Mutating a minibinder against a Bacteroidota toxin

The target is a toxin from Bacteroidota, or possibly one domain of it.

Target sequence: MPTRHEVQRFLDDFFVKYRIFDILFIERKNPKNAETLLRLEISTAKRRQIIEAISTDDYVEGPLADTLYQCGDMWFFGRNYHNHELYIKISMGRVNSNVLCISFHEAERTMEYPFKKSL

Starting binder, a helical minibinder of 64 residues: NEEDEEFEEKFKLLLELFKRFADRDLGPGGSKKERKKAYKKAYKEARRTISRLRREYRARRRRQ

Predicted complex (target, then binder):
Amino acid sequence: MPTRHEVQRFLDDFFVKYRIFDILFIERKNPKNAETLLRLEISTAKRRQIIEAISTDDYVEGPLADTLYQCGDMWFFGRNYHNHELYIKISMGRVNSNVLCISFHEAERTMEYPFKKSL
Amino acid sequence: NEEDEEFEEKFKLLLELFKRFADRDLGPGGSKKERKKAYKKAYKEARRTISRLRREYRARRRRQ
């Protein structure tokens, strides 16, 4: 498992690339992402805002190697949106190209947040 | 002009990112000479990338 500092380093680099190259939302045969946007009435602008607010507290899992798409390591985060817990999978992508959002849908199981502080 | 300022800002951010990658790849044992060479390479690559992005931006704008 990475340290909080390693997660922060990933997010810092991810958001630099995001600003330069923009983010690409991956659509495949699995419609979960689109269904979540429709069901929760999340606009494209709101989706961007939710991703832009990701911090190390939101870390769930990763990095995990992407053996299917050859697009770099996958990093997994969770964000709450109006009492819905969103499962978000992002990647740095290729060196000179877009960052990627591979998953953006409601979590199907309870997620654990190793770096979130207990109150 | 605003386009020039926007792409120069992106260049500065990308150059900083590529320098961090170079430092990571060289590690703490990298010599001053090796670092200078890596940074020159990072500069050239960042400049080429921003030039490409600017051309793509202008091409999209012309189609609209």
């Amino acid at each position: 498992m990475p340290t909080r500092h390693e997660v922060q380093r990933f997010l810092d680099d991810f958001f630099v690339k995001y600003r330069i190259f923009d983010i690409l939302f991956i659509e495949r045969k699995n419609p979960k992402n689109a269904e979540t946007l429709l069901r929760l009435e999340i606009s494209t602008a709101k989706r961007r805002q939710i991703i832009e607010a990701i911090s190390t507290d939101d870390y769930v899992e990763g990095p995990l190697a992407d053996t299917l798409y050859q697009c770099g390591d996958m990093w997994f985060f969770g964000r709450n949106y109006h009492n819905h817990e969103l499962y978000i999978k992002i990647s740095m992508g290729r060196v000179n190209s877009n960052v990627l959002c591979i998953s953006f849908h409601e979590a199907e199981r309870t997620m654990e947040y190793p770096f979130k502080k207990s109150l | 002009n605003e386009e020039d300022e926007e792409f120069e800002e992106k260049f500065k951010l990308l150059l900083e990112l590529f320098k961090r990658f170079a430092d990571r790849d060289l590690g703490p044992g990298g010599s001053k000479k090796e670092r200078k060479k890596a940074y020159k390479k990072a500069y050239k690559e960042a400049r080429r990338t921003i030039s490409r992005l600017r051309r793509e931006y202008r091409a999209r704008r012309r189609r609209q």

The target's site comprises Arg9, Asp12, Asp13, Val16, Lys17, Arg19, Ile20 and Phe21 in helices, and Met92, Val95 and Asn96 in loops. Every structure and binding effect described here is predicted by computation rather than measured. All mutations are in the binder, and each mutant is compared with the parent sequence, the best design up to that point.

Problem. Binder Glu9 forms a salt bridge with target Arg19, Phe18 grazes target Val95 and Asn96, and Arg52 hydrogen-bonds to that asparagine's backbone. What do E9L, F18T and R52L do together?

Solution. Predicted binding is greatly reduced, with no reliable pose, so the parent sequence stays. Losing the hydrogen bond may matter, but the three effects cannot be separated.

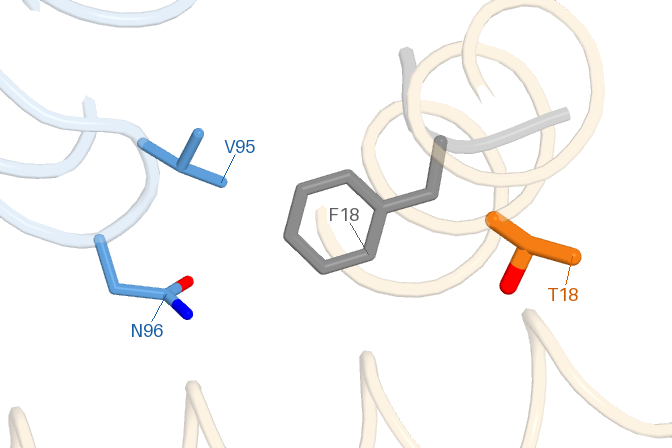
F18T near target Val95 and Asn96, with the old side chain gray, the new one orange and target residues blue. The close-ups each come from a single predicted structure, whose polar contacts are dashed; the text goes by what most predictions agree on, which may be fewer bonds.

Problem. Binder Leu14 rests against target Ile20 and Phe21, while Arg20 pairs with target Asp13 near the like-charged Arg9. How do L14I and R20Y fare?

Solution. This mutant is predicted to bind far more weakly, and its placement is uncertain. Tyrosine cannot keep the salt bridge, and isoleucine may pack differently.

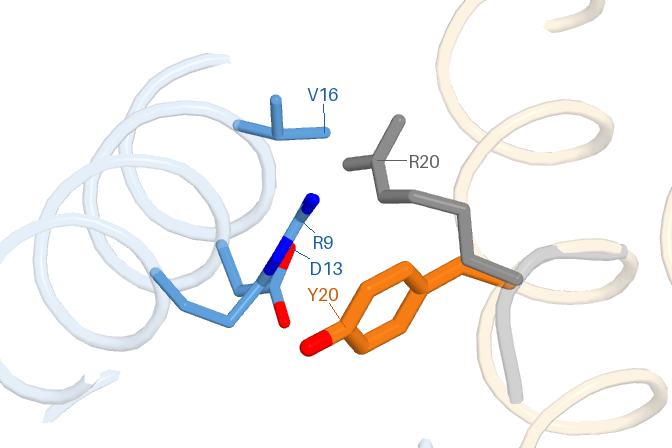
R20Y with target Arg9, Asp13 and Val16.

Problem. In the binder's first helix, Leu13 lies against target Arg19 and Ile20, and Leu14 against target Ile20 and Phe21. What follows from L13A and L14V?

Solution. The pair is predicted to destabilize the complex severely, leaving no convincing pose. Shorter side chains probably cover the hydrophobic patch less well.

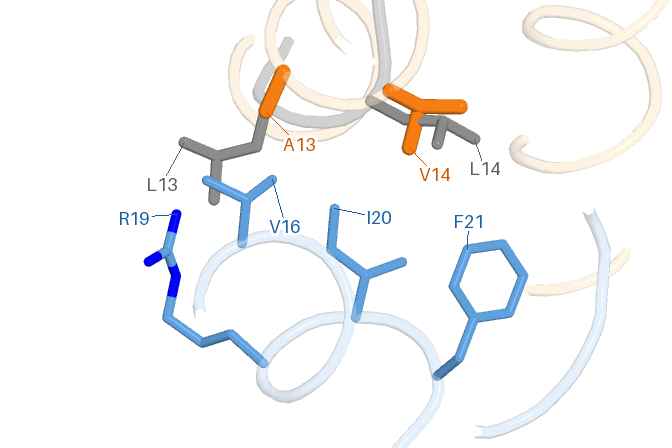
L13A and L14V with target Val16, Arg19, Ile20 and Phe21.

Problem. Binder Leu14 and Leu53 meet target Phe21 from different helices, and Phe18 brushes the target's Val95 and Asn96. What about L14F, F18D and L53D?

Solution. Predicted binding falls sharply, and no dependable pose emerges. Burying aspartates is a plausible cost, since charged groups prefer water.

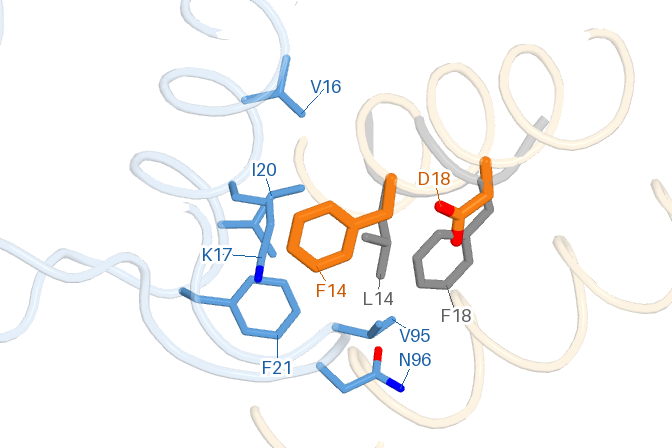
L14F and F18D with target Ile20, Phe21, Val95 and Asn96.

Problem. Binder Leu17 lies across target Asp13, Val16 and Lys17, Phe18 skims the target's loop, and Arg20 pairs with target Asp13. What happens with L17A, F18M and R20L?

Solution. They are predicted to weaken binding greatly, and the pose is unresolved. Giving up both packing and charge pairing around target Asp13 may be responsible.

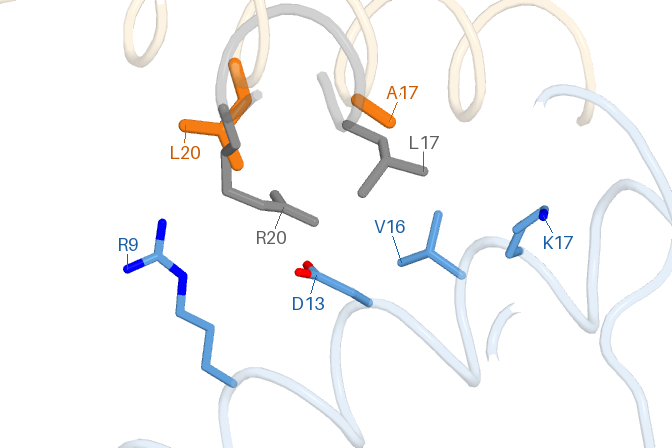
L17A and R20L with target Arg9, Asp13, Val16 and Lys17.

Problem. Lys10, in the binder's first helix, leans on target Ile20. What does K10G do?

Solution. Alone, it is predicted to weaken binding greatly, with no trustworthy pose. Glycine removes the lysine's long hydrocarbon stretch and probably loosens the helix too.

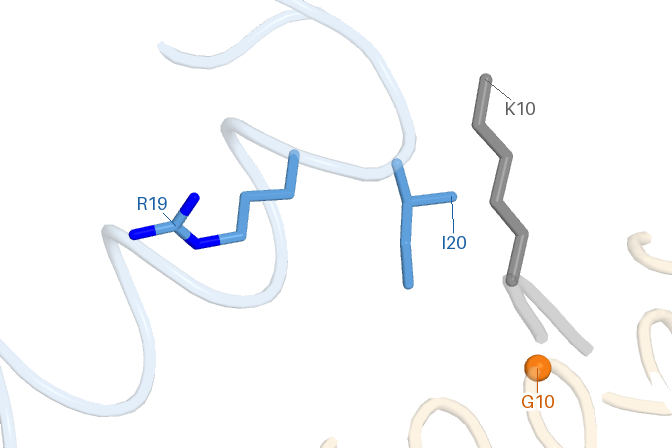
K10G with target Arg19 and Ile20.

Problem. Binder Leu13 contacts target Arg19 and Ile20, and Leu53 contacts target Phe21. How does the complex respond to L13D and L53W?

Solution. Predicted binding is much reduced, and the binder cannot be placed reliably. Aspartate could attract the arginine but likely suits the isoleucine poorly, and tryptophan may be too bulky.

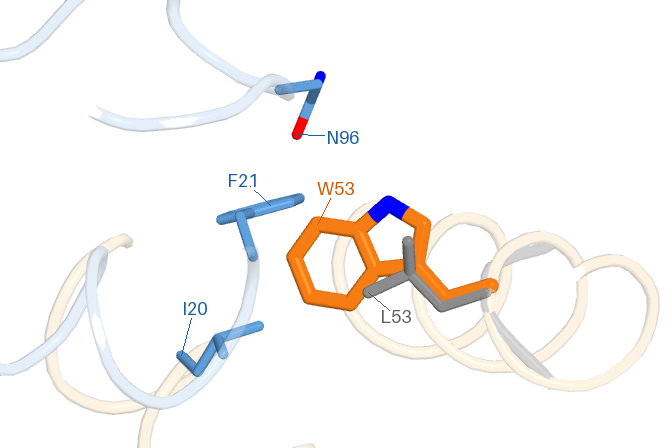
L53W with target Ile20, Phe21 and Asn96.

Problem. Early in the binder's first helix, Glu5 has no lasting target contact and Glu9 pairs with target Arg19. What do E5A and E9L bring?

Solution. The mutant is predicted to bind more tightly and becomes the parent sequence. Leu9 only grazes target Arg19, and binder Leu13 stops packing against that arginine, while binder Phe21 settles on target Val95. These contacts do not clearly explain the gain, though both new residues favor helices, which may help.

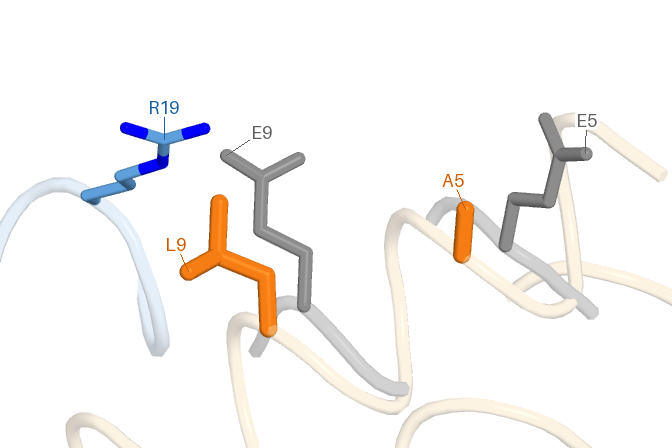
E9L and E5A with target Arg19.

Problem. Binder Leu14 covers target Ile20 and Phe21, Phe18 now rests on target Val95, and Lys33 in the second helix has no regular target partner. What is the effect of L14H, F18L and K33E?

Solution. Predicted binding is greatly improved, and all three mutations are carried forward. His14 keeps the packing and adds a hydrogen bond to target Asn96, while Leu18 lightly touches the loop. Binder Lys10 gains hydrogen bonds to the backbone of target Arg19 and Ile20, despite nearing the arginine's charge. A ring that both packs and hydrogen-bonds seems suited to this boundary between oily and polar surface, although no mutant isolates it.

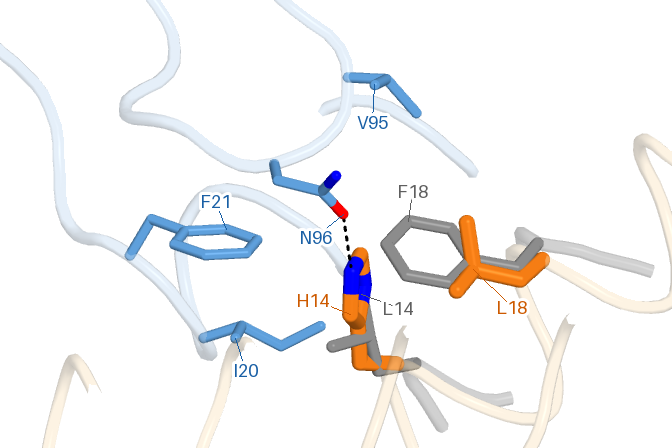
L14H and F18L with target Ile20, Phe21, Val95 and Asn96.

Problem. Binder Leu17 contacts target Asp13 and Lys17, Thr49 contacts target Phe21 and Asn96, and Leu53 contacts target Ile20 and Phe21. Where do L17F, T49S and L53I lead?

Solution. This mutant is predicted to bind much more weakly. Most contacts persist, but Ser49 keeps only its hydrogen bond to target Asn96, losing the packing there, and binder Arg20 nears target Arg9. Threonine's methyl group may matter, though such small differences hardly explain so large a loss.

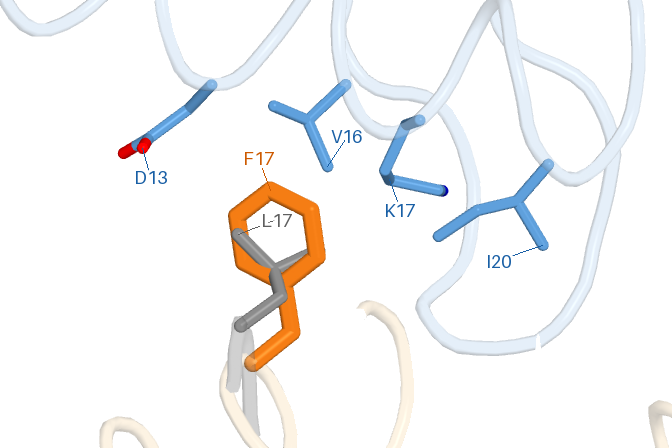
L17F with target Asp13, Val16, Lys17 and Ile20.

Problem. The binder's own Phe21 now just brushes target Asp13 and Met92. What does F21L do?

Solution. Predicted binding is reduced, even though Leu21 packs against target Val95. The contacts offer no clear reason; perhaps the larger ring fills the space better.

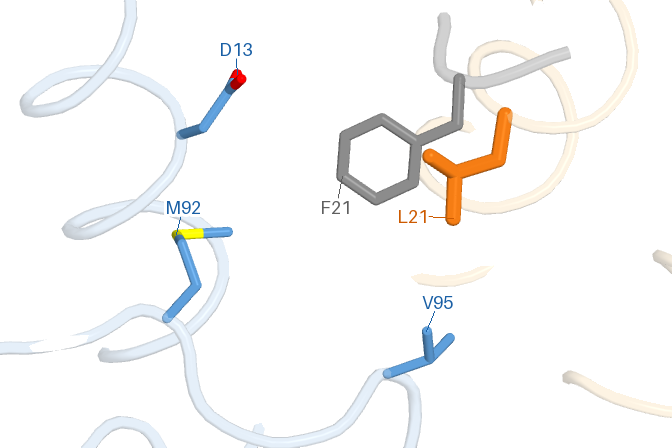
F21L with target Asp13, Met92 and Val95.

Problem. Binder Glu6 and Arg20 form salt bridges with target Arg19 and Asp13 respectively, and Glu45 hydrogen-bonds to target Asn96. What comes of E6Q, R20D and E45Q?

Solution. Together they are predicted to destabilize the complex greatly, and no reliable pose remains. Neither salt bridge can survive, and Asp20 probably repels target Asp13.

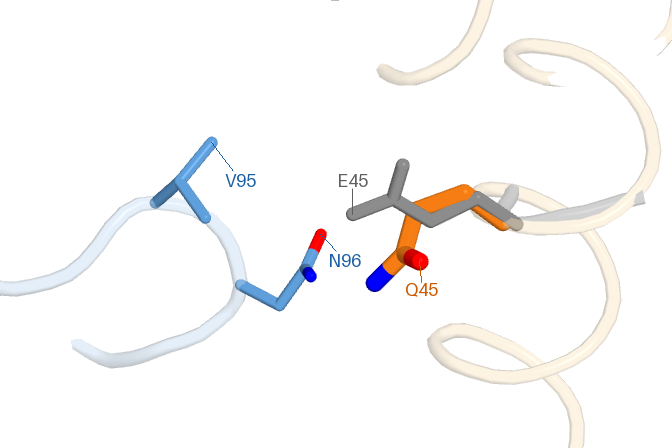
E45Q with target Val95 and Asn96.

Problem. Binder Leu9 grazes target Arg19, Leu13 sits on target Ile20, and Arg20 pairs with target Asp13. How do L9A, L13Q and R20Y fare?

Solution. Predicted binding drops steeply, and the pose shifts. Ala9 loses touch with the target, Gln13 hydrogen-bonds to the backbone of target Ile20, and Tyr20 hydrogen-bonds to target Asp13. Binder Glu16 replaces Glu6 as the partner of target Arg19. The new contacts apparently fail to make up for the original arrangement, including the Arg20 salt bridge.

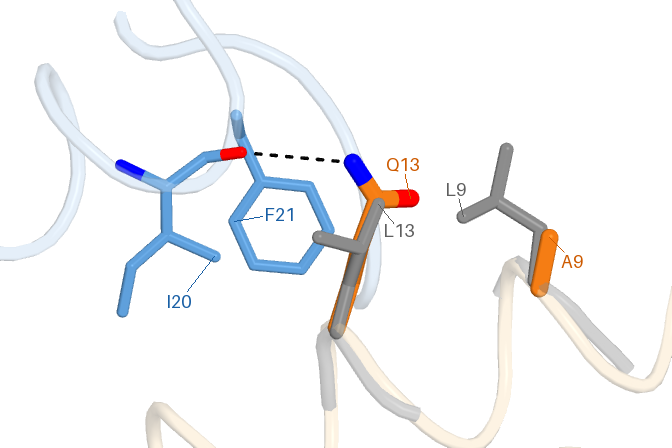
L13Q and L9A with target Ile20 and Phe21.

Problem. Binder Lys10 hydrogen-bonds to the backbone of target Arg19 and Ile20, and Leu53 nestles against target Ile20 and Phe21. What about K10L with L53W?

Solution. The mutant is predicted to bind far more weakly, without a credible pose. Leucine's side chain cannot make those hydrogen bonds, and tryptophan may again crowd the patch.

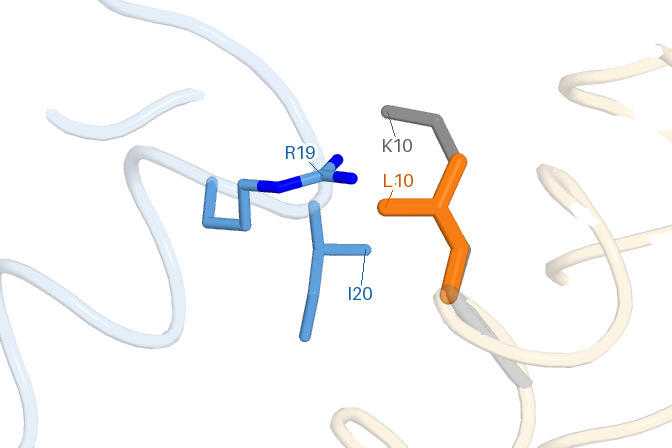
K10L with target Arg19 and Ile20.

Problem. Tyr43, in the binder's second helix, makes no sustained target contact. What does Y43K do?

Solution. It is predicted to strengthen binding and joins the parent sequence. Lys43 makes no sustained contact either, but binder Arg24 now forms a salt bridge with target Asp13 and lies against target Arg9, despite their like charges. The effect is presumably indirect, perhaps through an adjustment of the helices.

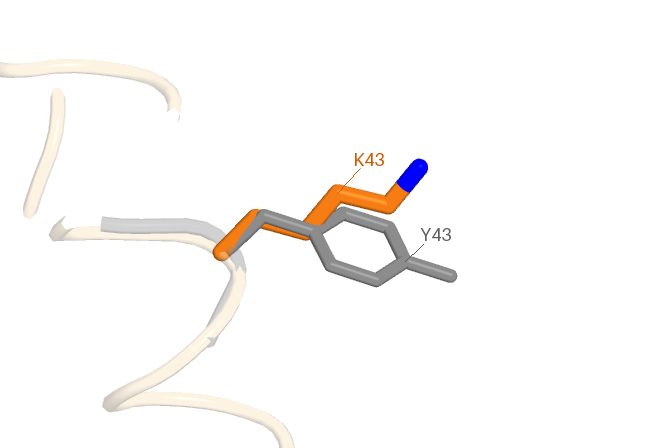
Y43K, with no target residue near enough to be drawn.

Problem. Neither Leu15 in the binder's first helix nor Lys32 in its second keeps contact with the target. What do L15K and K32E do?

Solution. Predicted binding is greatly reduced, and the pose becomes uncertain. Interface contacts do not explain this; Leu15 may support the binder's own fold.

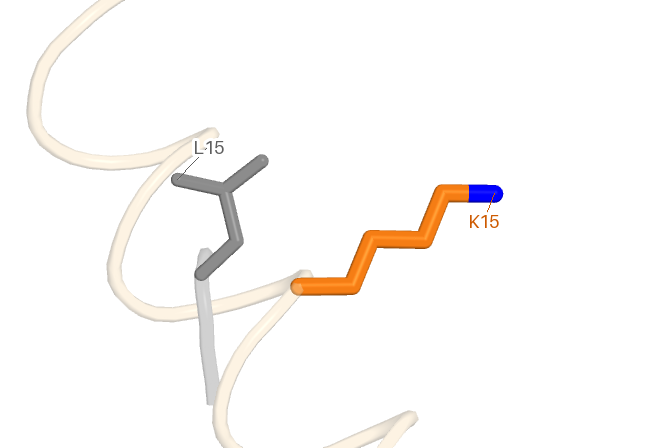
L15K, with no target residue close enough to show.

Problem. Binder Leu15 has no steady target partner, and Ile50 only skims target Ile20. What happens when L15K comes with I50V?

Solution. This pair is also predicted to weaken binding greatly, with no dependable pose. Suspicion falls on the shared L15K, but it is never tested alone.

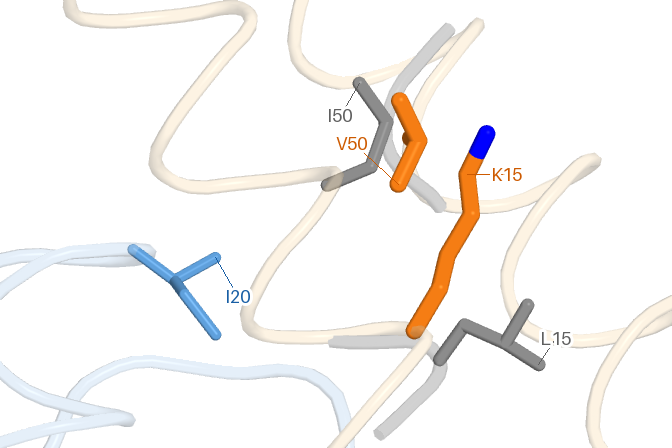
I50V and L15K with target Ile20.

Problem. With Lys43 in the parent sequence, binder Phe21 rests on target Val95. What does F21L do in this setting?

Solution. The mutant is again predicted to bind more weakly. Leu21 keeps the contact and binder Leu13 reaches target Val16, but Arg24 loses target Arg9 and Asp13. Both results suggest that the aromatic ring seats this end of the helix better than leucine does.

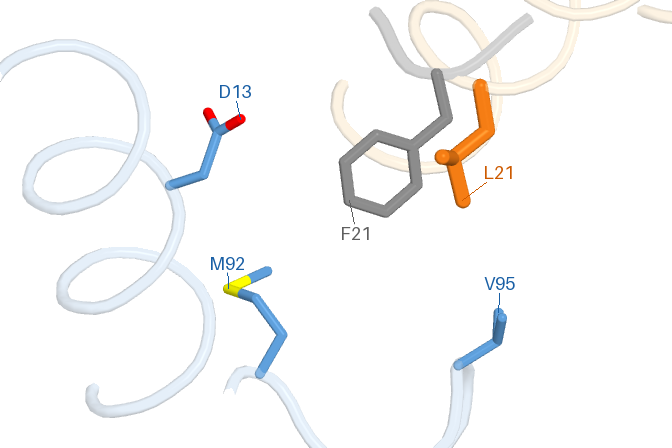
F21L with target Asp13, Met92 and Val95.

The best design overall carries E5A, E9L, L14H, F18L, K33E and Y43K. It is predicted to bind far more tightly than the starting binder, with a confidently modelled interface.

Final sequence: NEEDAEFELKFKLHLELLKRFADRDLGPGGSKEERKKAYKKAKKEARRTISRLRREYRARRRRQ

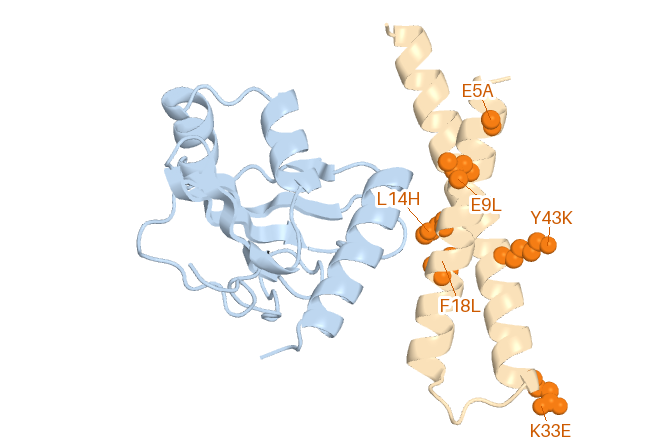
The whole final complex, with the target pale blue, the binder pale orange and side chains that differ from the start as orange spheres.

What, then, does this target want from a binder? The predictions favor covering target Ile20 and Phe21 with medium-sized hydrophobic side chains, here binder Leu13 and Leu53. Beside them belong residues that both pack and hydrogen-bond: Lys10, reaching the backbone of target Ile20, and His14, reaching target Asn96. Binder Glu45, Thr49 and Arg52 give that asparagine further polar partners.

Around this center, the predictions favor complementary charges, with binder Glu6 facing target Arg19, and Arg20 and Arg24 facing target Asp13. Binder Leu17 packs along the target's helix, and phenylalanine is preferred to leucine at binder position 21, near target Val95.

The predictions disfavor glycine at binder position 10. Less certainly, because the mutations come in groups, they disfavor small, charged or very bulky replacements for the interface leucines, the loss of Arg20, and lysine at position 15. Positions away from the interface also deserve attention, since Y43K improves predicted binding without any lasting target contact of its own.